Target, the Bowman-Birk type major trypsin inhibitor of Setaria italica: SGERPWKCCDLQTCTKSIPAFCRCRDLLEQCSDACKECGKVRDSDPPRYICQDVYRGIPAPMCHEHQ

Starting antibody Fv: VH: QVQLVESGGGVVRPGRSLRLSCAASGFDVRYDEMNWVRQAPGKGLEWVAYILGSGDIKYYRDSVKGRFTISRDDSKNTLYLQMNSLRTEDTAVYYCARDTEGKYIGRIAFLAMGVWGLGTTVTVSS VL: DIVMTQSPLSLSVTPGEPASISCRSSQSLVLWYGLNALDWYLQKPGHSPQLLIYLASYRASGVPDRFSGSGSGTEYTLKISRVEAEDVGVYYCMQDLDDNITFGQGTKLEIK

Modelled complex:
Amino acid sequence: SGERPWKCCDLQTCTKSIPAFCRCRDLLEQCSDACKECGKVRDSDPPRYICQDVYRGIPAPMCHEHQ
Amino acid sequence: QVQLVESGGGVVRPGRSLRLSCAASGFDVRYDEMNWVRQAPGKGLEWVAYILGSGDIKYYRDSVKGRFTISRDDSKNTLYLQMNSLRTEDTAVYYCARDTEGKYIGRIAFLAMGVWGLGTTVTVSS
Amino acid sequence: DIVMTQSPLSLSVTPGEPASISCRSSQSLVLWYGLNALDWYLQKPGHSPQLLIYLASYRASGVPDRFSGSGSGTEYTLKISRVEAEDVGVYYCMQDLDDNITFGQGTKLEIK
């Protein structure tokens, strides 16, 4: 599997498959350099982005521990 | 309101082509996982194809590989199934279906086909 | 391909009585966190399929709590605690663990 476009993700949406196909729904100030399809959230001010890449592999770890 | 409406079905002879459309409203089809599922008369459900968010990842059942192509047009918010070299065994009602997010489990929402269209009928006969 | 086998294929139930439908897979459907890649769908007469249960045991939005799913690995069960007339239709299990999604043959539920 390739490099994830996100190192971690707090809000993932995944297929129920092995390997999984996942997207990261986290709102970002900017997408990482690894993200190929960076989408601006419509009407966001200040601008916010979601990396729309689909990652194939094991779901990413969380960025933040549960509080 | 999320809605899927299929069209493009009809009666054709074997070897011909049809293109099915699935018009989506209430959501943006570009990033969602979408499926085609068919049902032959008096038979059960049979998965045909699905497309992942970006559209670069597509999967097909073996019996349609090389003949059918799933695609979408973001400007029209529409999913397509191009069906070439049709055979009598392709006769069915064809449904489009959108994967929807289930309950979050540890911050992961797993996908399942939560929204279905009404279906469009394809009949392949001589 | 992962083969999905339902039993029974047909079920006739007195209103108010329970019903149980089994689904077996030819290989394990286990995912991360002990979850299972097994969904249940209902197709009412003349209608499109609708999702009932995902991940073997989670009810989809709007599904009454008289429907419950259980199972793990290769054996799964859908139960209706008290059958109502609106539950008539064909029930399908489905796996999406691999890239070749497959359904069971269906179980037709009728009212006696």

The site centred on target residues D10 to R25, flanked by E37, Q52 and the stretch from I58 to H64. CDR-H3 ran along Q12 to C14, the light chain surrounded K16 and I18, and CDR-H1 and CDR-H2 faced R23 and F21, respectively.

Antibody residues are marked HC (heavy chain) or LC (light chain), and unmarked residues belong to the target. Numbering is sequential along each chain. Every structure and binding effect described here was computed, not measured. Each mutant was built on the baseline, the best design up to that point.

## Mutant 1

HC I108A shortened a CDR-H3 isoleucine that lay against Q12, C14 and P59. The mutant was predicted to bind worse. Alanine still touched Q12 and C14 but fell short of P59, and the smaller side chain probably left this patch underfilled.

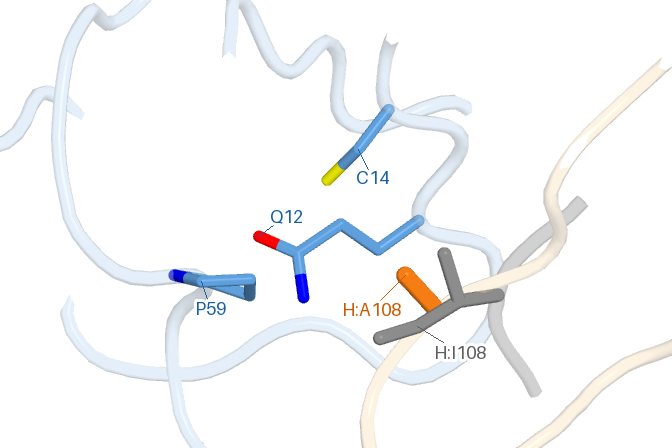
HC I108A beside Q12, C14 and P59, with the old side chain gray, the new one orange and target residues blue. Dashes in these pictures mark polar contacts in a single prediction; the discussion ignores those that don't recur across predictions.

## Mutant 2

HC L111S was paired with LC L55W. HC L111 had contacted T13, C14 and T15, its backbone hydrogen-bonding to C14 and K16, while LC L55 flanked K16. Predicted binding was far weaker, and the complex could not be modelled reliably. Lost hydrophobic packing or crowding around K16 could each have been responsible.

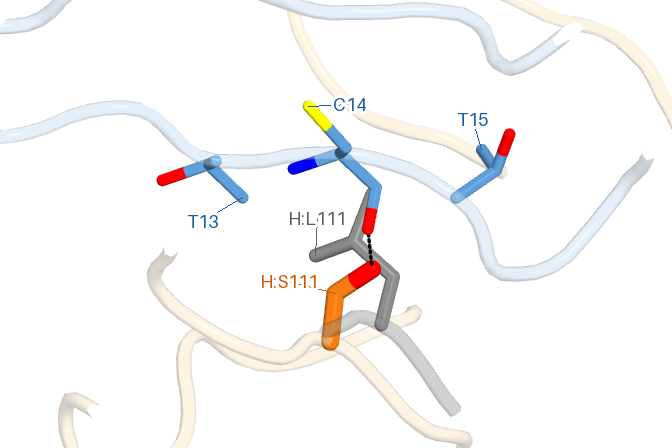
HC L111S with T13, C14 and T15.

## Mutant 3

HC G106L replaced a CDR-H3 glycine that only grazed M62. The substitution was predicted to strengthen binding and entered the baseline. Leucine rested against M62, plausibly helping by covering the methionine's nonpolar surface, though it may also have restrained the loop.

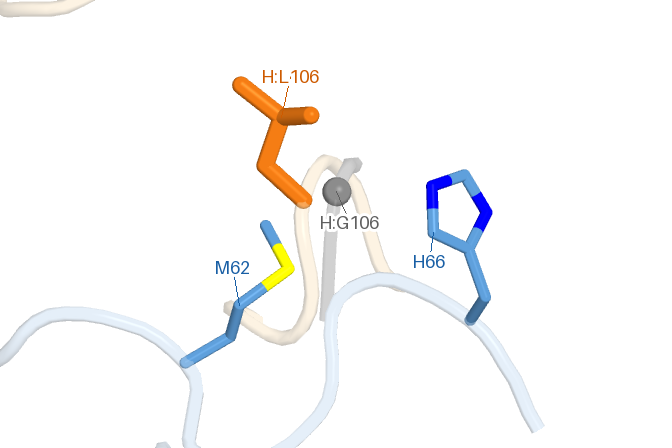
HC G106L with M62 and H66.

## Mutant 4

HC A109L came with LC L55G. The alanine had made backbone hydrogen bonds with Q12 and C14, and the leucine had bordered K16. This mutant scored far below the baseline and gave no dependable structure. Extra bulk may have disrupted the backbone pairing, or glycine may have removed a wall beside K16.

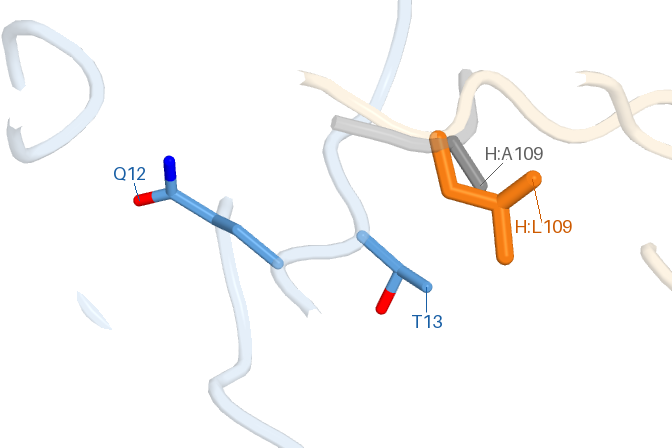
HC A109L with Q12 and T13.

## Mutant 5

HC Y31F was combined with LC D96G/D99H. The tyrosine had touched Q52, hydrogen-bonded to E37 and held R23 through its backbone. LC D96 had formed a salt bridge with K16, whereas LC D99 had no lasting contact.

The set was predicted to be damaging. LC H99 gained hydrogen bonds to S17 and the P19 backbone, but the E37 bond and that K16 bridge disappeared, along with two salt bridges to R23. The losses apparently outweighed the gains.

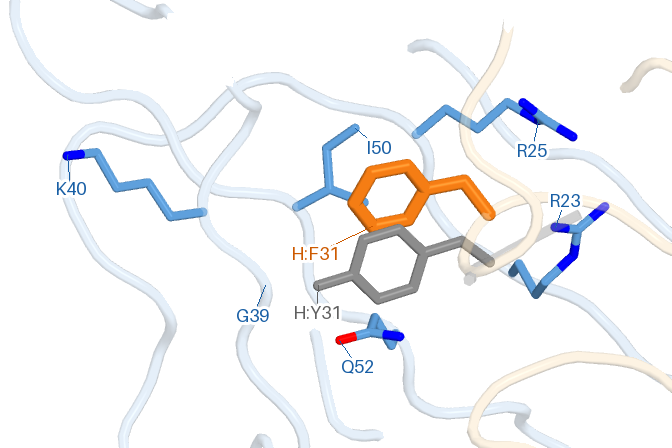
HC Y31F with R23, R25, G39, K40, I50 and Q52, the old binder overlaid on the new pose.

## Mutant 6

HC Y31Q/A109H and LC D96A changed the tyrosine beside E37 and Q52, the alanine paired with Q12 and C14, and an aspartate bridging to K16. Binding was predicted to be much worse. HC H109 kept the backbone pairing and pressed on T13, HC Q31 lost E37, and LC A96 touched K16 without offsetting its charge. Strain from the larger histidine was one possible cause.

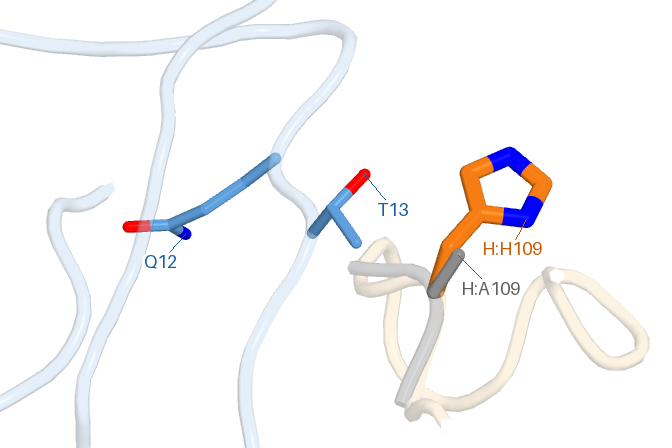
HC A109H with Q12 and T13.

## Mutant 7

HC D32S removed an aspartate salt-bridged to R23, and LC W32Y replaced a tryptophan spread over S17 to A20, I58 and P59. The pair was predicted to bind far more tightly and became the baseline.

LC Y32 retained I18, A20, I58 and P59 and added a hydrogen bond to the A20 backbone, while HC S32 hardly reached R23. Tyrosine may suit a nonpolar patch with an available backbone partner, but neither substitution was tested alone.

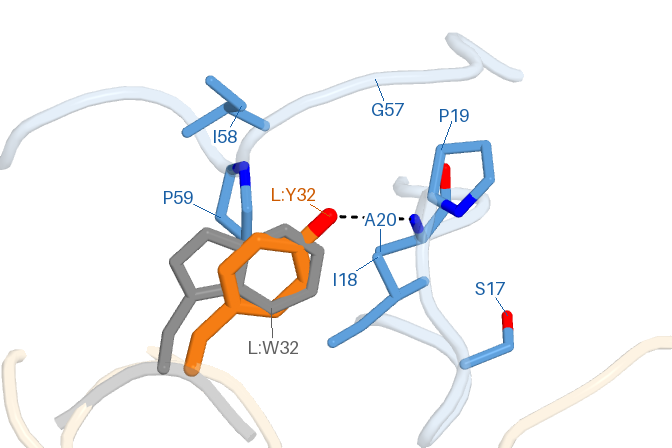
LC W32Y with S17 to A20 and G57 to P59.

## Mutant 8

HC Y31F, now alone, took the hydroxyl from a tyrosine that leaned on Q52 in this baseline. It was predicted to weaken binding. Phenylalanine kept Q52 and made a backbone hydrogen bond to R23, while HC Y50 lost T15 and HC Y59 lost F21. The polar surroundings may favor a hydroxyl, although this baseline showed no bond from it.

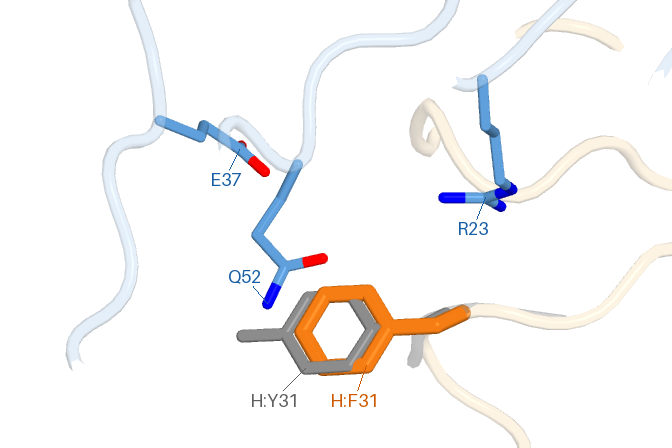
HC Y31F with R23, E37 and Q52.

## Mutant 9

HC Y31F/I108T and LC D96G altered the tyrosine on Q52, the isoleucine on Q12, C14 and P59, and an aspartate paired with K16. The mutant scored level with the baseline and was not kept. HC T108 lost P59 but hydrogen-bonded to Q12, and HC R107 gained a salt bridge to D10. Since HC Y31F alone had scored lower, the other two substitutions together seemed to compensate.

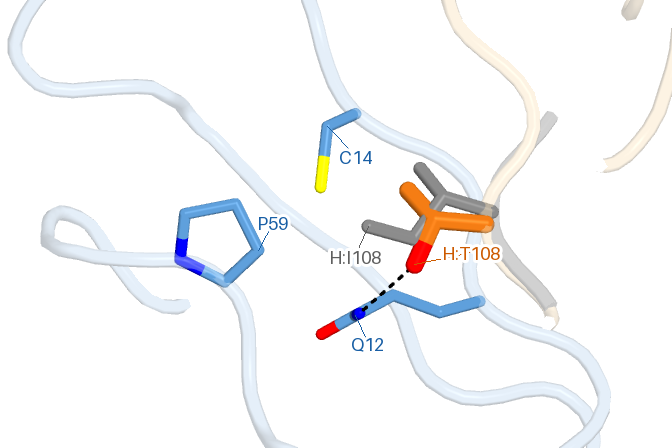
HC I108T with Q12, C14 and P59.

## Mutant 10

HC R107G removed a side chain lying along D10 and M62. It was predicted to be tolerated, with no gain, so the baseline stood. Glycine preserved the backbone hydrogen bond with Q12, suggesting that the main chain mattered more here than the arginine.

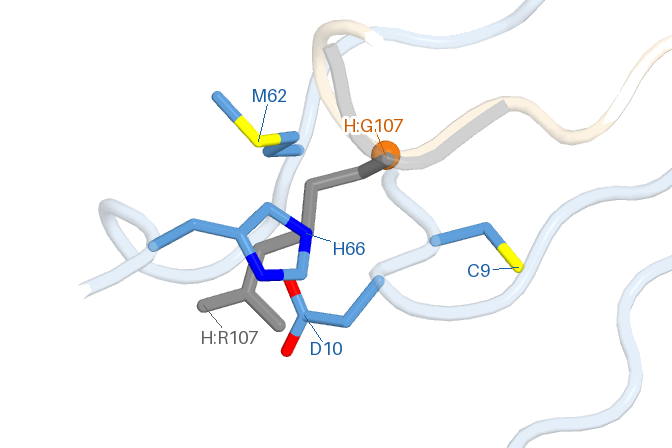
HC R107G with C9, D10, M62 and H66.

## Mutant 11

HC I108T was joined by LC D96G/D99H. The isoleucine had covered Q12, C14 and P59, LC D96 had bridged to K16, and LC D99 had lacked a steady partner. This mutant scored slightly above the baseline and replaced it.

HC T108 hydrogen-bonded to Q12, and LC H99 bonded to S17 and the P19 backbone while touching F21. These additions may have just outweighed the loss of the K16 bridge and of the contact between HC L106 and M62. No single substitution could be credited.

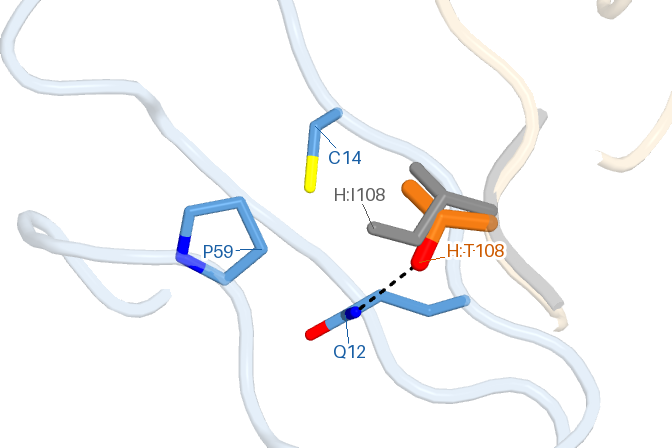
HC I108T with Q12, C14 and P59.

## Mutant 12

HC Y31T and LC A37Y replaced the tyrosine engaging R23, E37 and Q52 and a small residue against K16. Together they were predicted to weaken binding greatly. HC T31 merely brushed R23, and HC R30 lost its salt bridge to E37. LC Y37 still touched K16 but may have crowded it, so either change could have contributed.

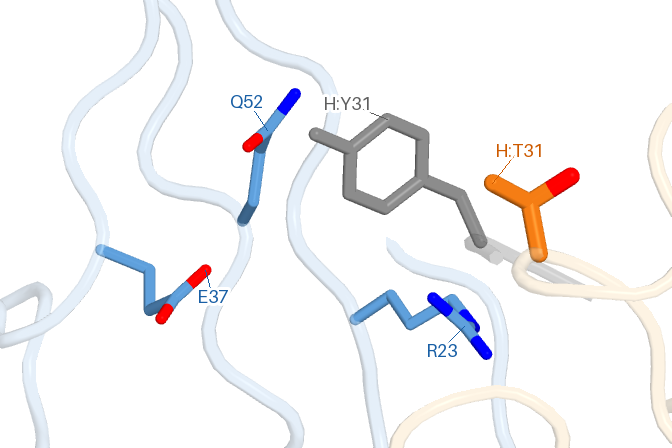
HC Y31T with R23, E37 and Q52.

## Mutant 13

HC Y31Q alone exchanged the same tyrosine, which contacted R23, E37 and Q52. Predicted binding was about unchanged, and tyrosine was retained. Glutamine hydrogen-bonded to R25 while HC R30 picked up R23 and Q52, apparently an equivalent polar network. In hindsight, this pointed toward the other substitutions in mutant 6, although the baseline differed.

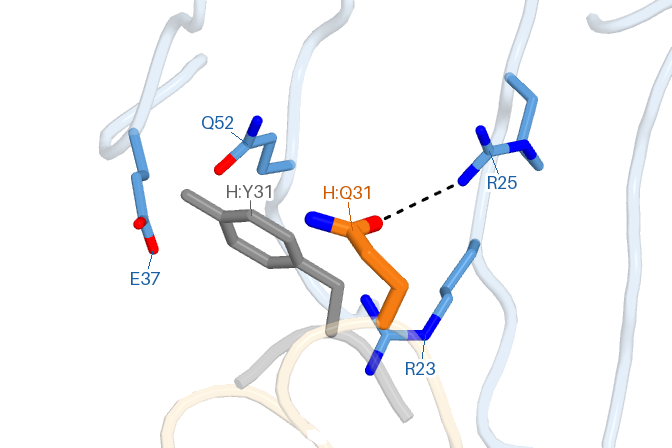
HC Y31Q with R23, R25, E37 and Q52.

## Mutant 14

HC L52D/Y59L changed two residues against F21, and LC Y32W replaced the tyrosine bonded to the A20 backbone. The combination was predicted to be neutral and was not adopted. HC L59 kept F21, HC D52 met V54, and LC W32 bonded to the S17 backbone. HC Y50 also reached F21, perhaps compensating. Tolerance of tryptophan here cautioned against crediting mutant 7 to tyrosine alone.

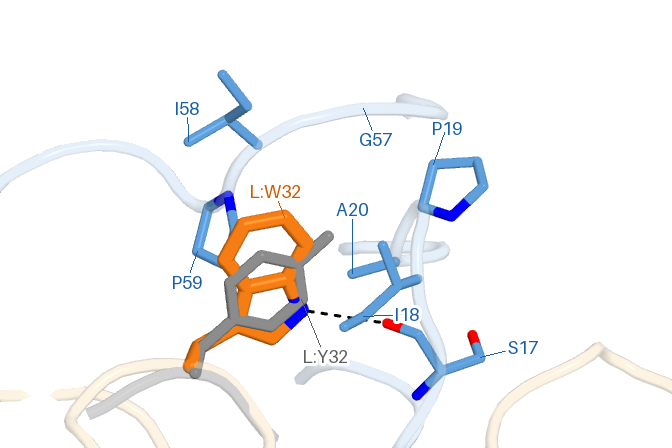
LC Y32W with S17 to A20 and G57 to P59.

## Mutant 15

LC L31F enlarged a leucine touching K16 and S17. It scored about the same as the baseline, which stayed in place. Phenylalanine contacted K16 and I18, probably trading one nonpolar contact for a comparable one.

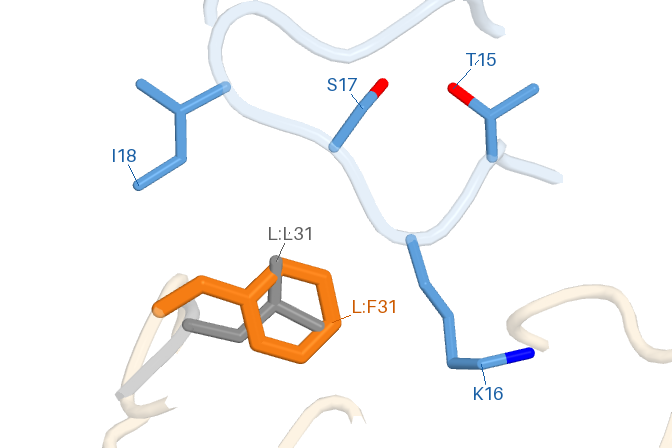
LC L31F with T15, K16, S17 and I18.

## Mutant 16

HC L111E put an acid in place of the leucine that sat against C14 and bonded through its backbone to C14 and K16. The substitution was predicted to be severely damaging, and no trustworthy pose emerged. Burying a charge in this closely packed spot was the likely problem. As with serine in mutant 2, a polar residue seemed a poor replacement for leucine.

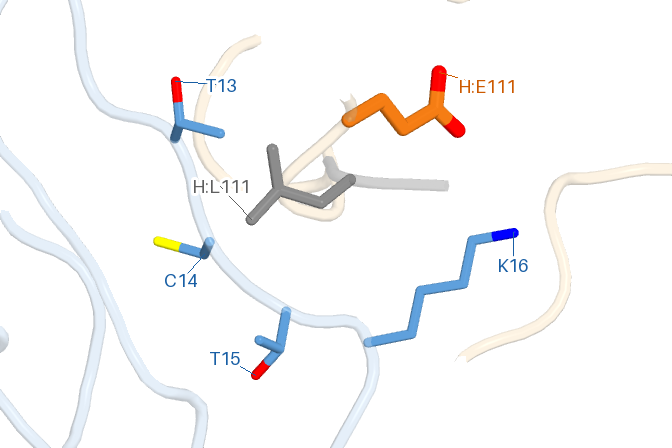
HC L111E with T13, C14, T15 and K16.

## Mutant 17

HC F110Y and LC D39E extended a phenylalanine lying on C14 and K16 and an aspartate salt-bridged to K16. The mutant was predicted to bind more weakly. LC E39 kept the bridge, but HC Y110, LC A37 and LC L55 no longer lay against K16. The lysine's pocket may have had little room for one or both extensions.

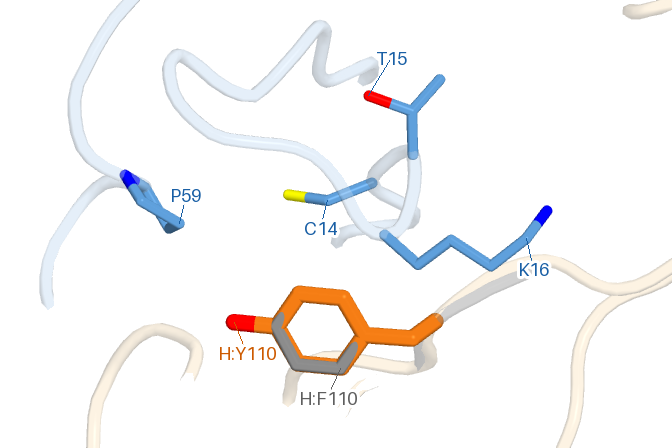
HC F110Y with C14, T15, K16 and P59.

## The resulting design

Mutant 11 was the best overall and was predicted to bind far better than the start. It carried HC D32S/G106L/I108T and LC W32Y/D96G/D99H.

Its sequence: VH: QVQLVESGGGVVRPGRSLRLSCAASGFDVRYSEMNWVRQAPGKGLEWVAYILGSGDIKYYRDSVKGRFTISRDDSKNTLYLQMNSLRTEDTAVYYCARDTEGKYILRTAFLAMGVWGLGTTVTVSS VL: DIVMTQSPLSLSVTPGEPASISCRSSQSLVLYYGLNALDWYLQKPGHSPQLLIYLASYRASGVPDRFSGSGSGTEYTLKISRVEAEDVGVYYCMQGLDHNITFGQGTKLEIK

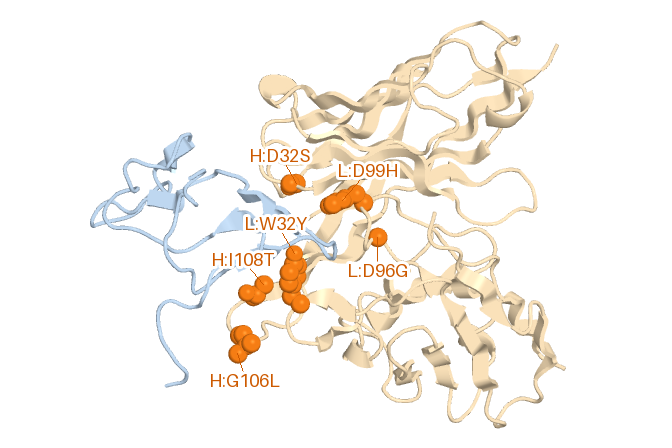
The whole final complex, with the target pale blue, the binder pale orange and side chains that differ from the start as orange spheres.

## What the predictions favored

The predictions favored a CDR-H3 whose backbone paired with Q12 and C14 through HC 107, 109 and 111. Hydrophobic leucine suited HC 111, and small alanine appeared to suit HC 109, although that evidence came from combinations. Leucine beat glycine at HC 106, and HC 108 accommodated isoleucine or, alongside other changes, threonine.

K16 was best served by a snug pocket of HC F110, LC A37, LC L55 and the acidic LC D39. A second acid at LC 96 was dispensable in some combinations. The best design also had an aromatic LC 32 over I18 and P59, serine at HC 32, a hydrogen-bonding histidine at LC 99 and nonpolar contacts around F21. HC 31 did best with tyrosine or glutamine, while HC 107 and LC 31 each tolerated a different side chain.

The predictions argued against charge at HC 111, alanine at HC 108 and phenylalanine at HC 31. Less directly, they also disfavored bulk at HC 109 and resizing the walls of the K16 pocket.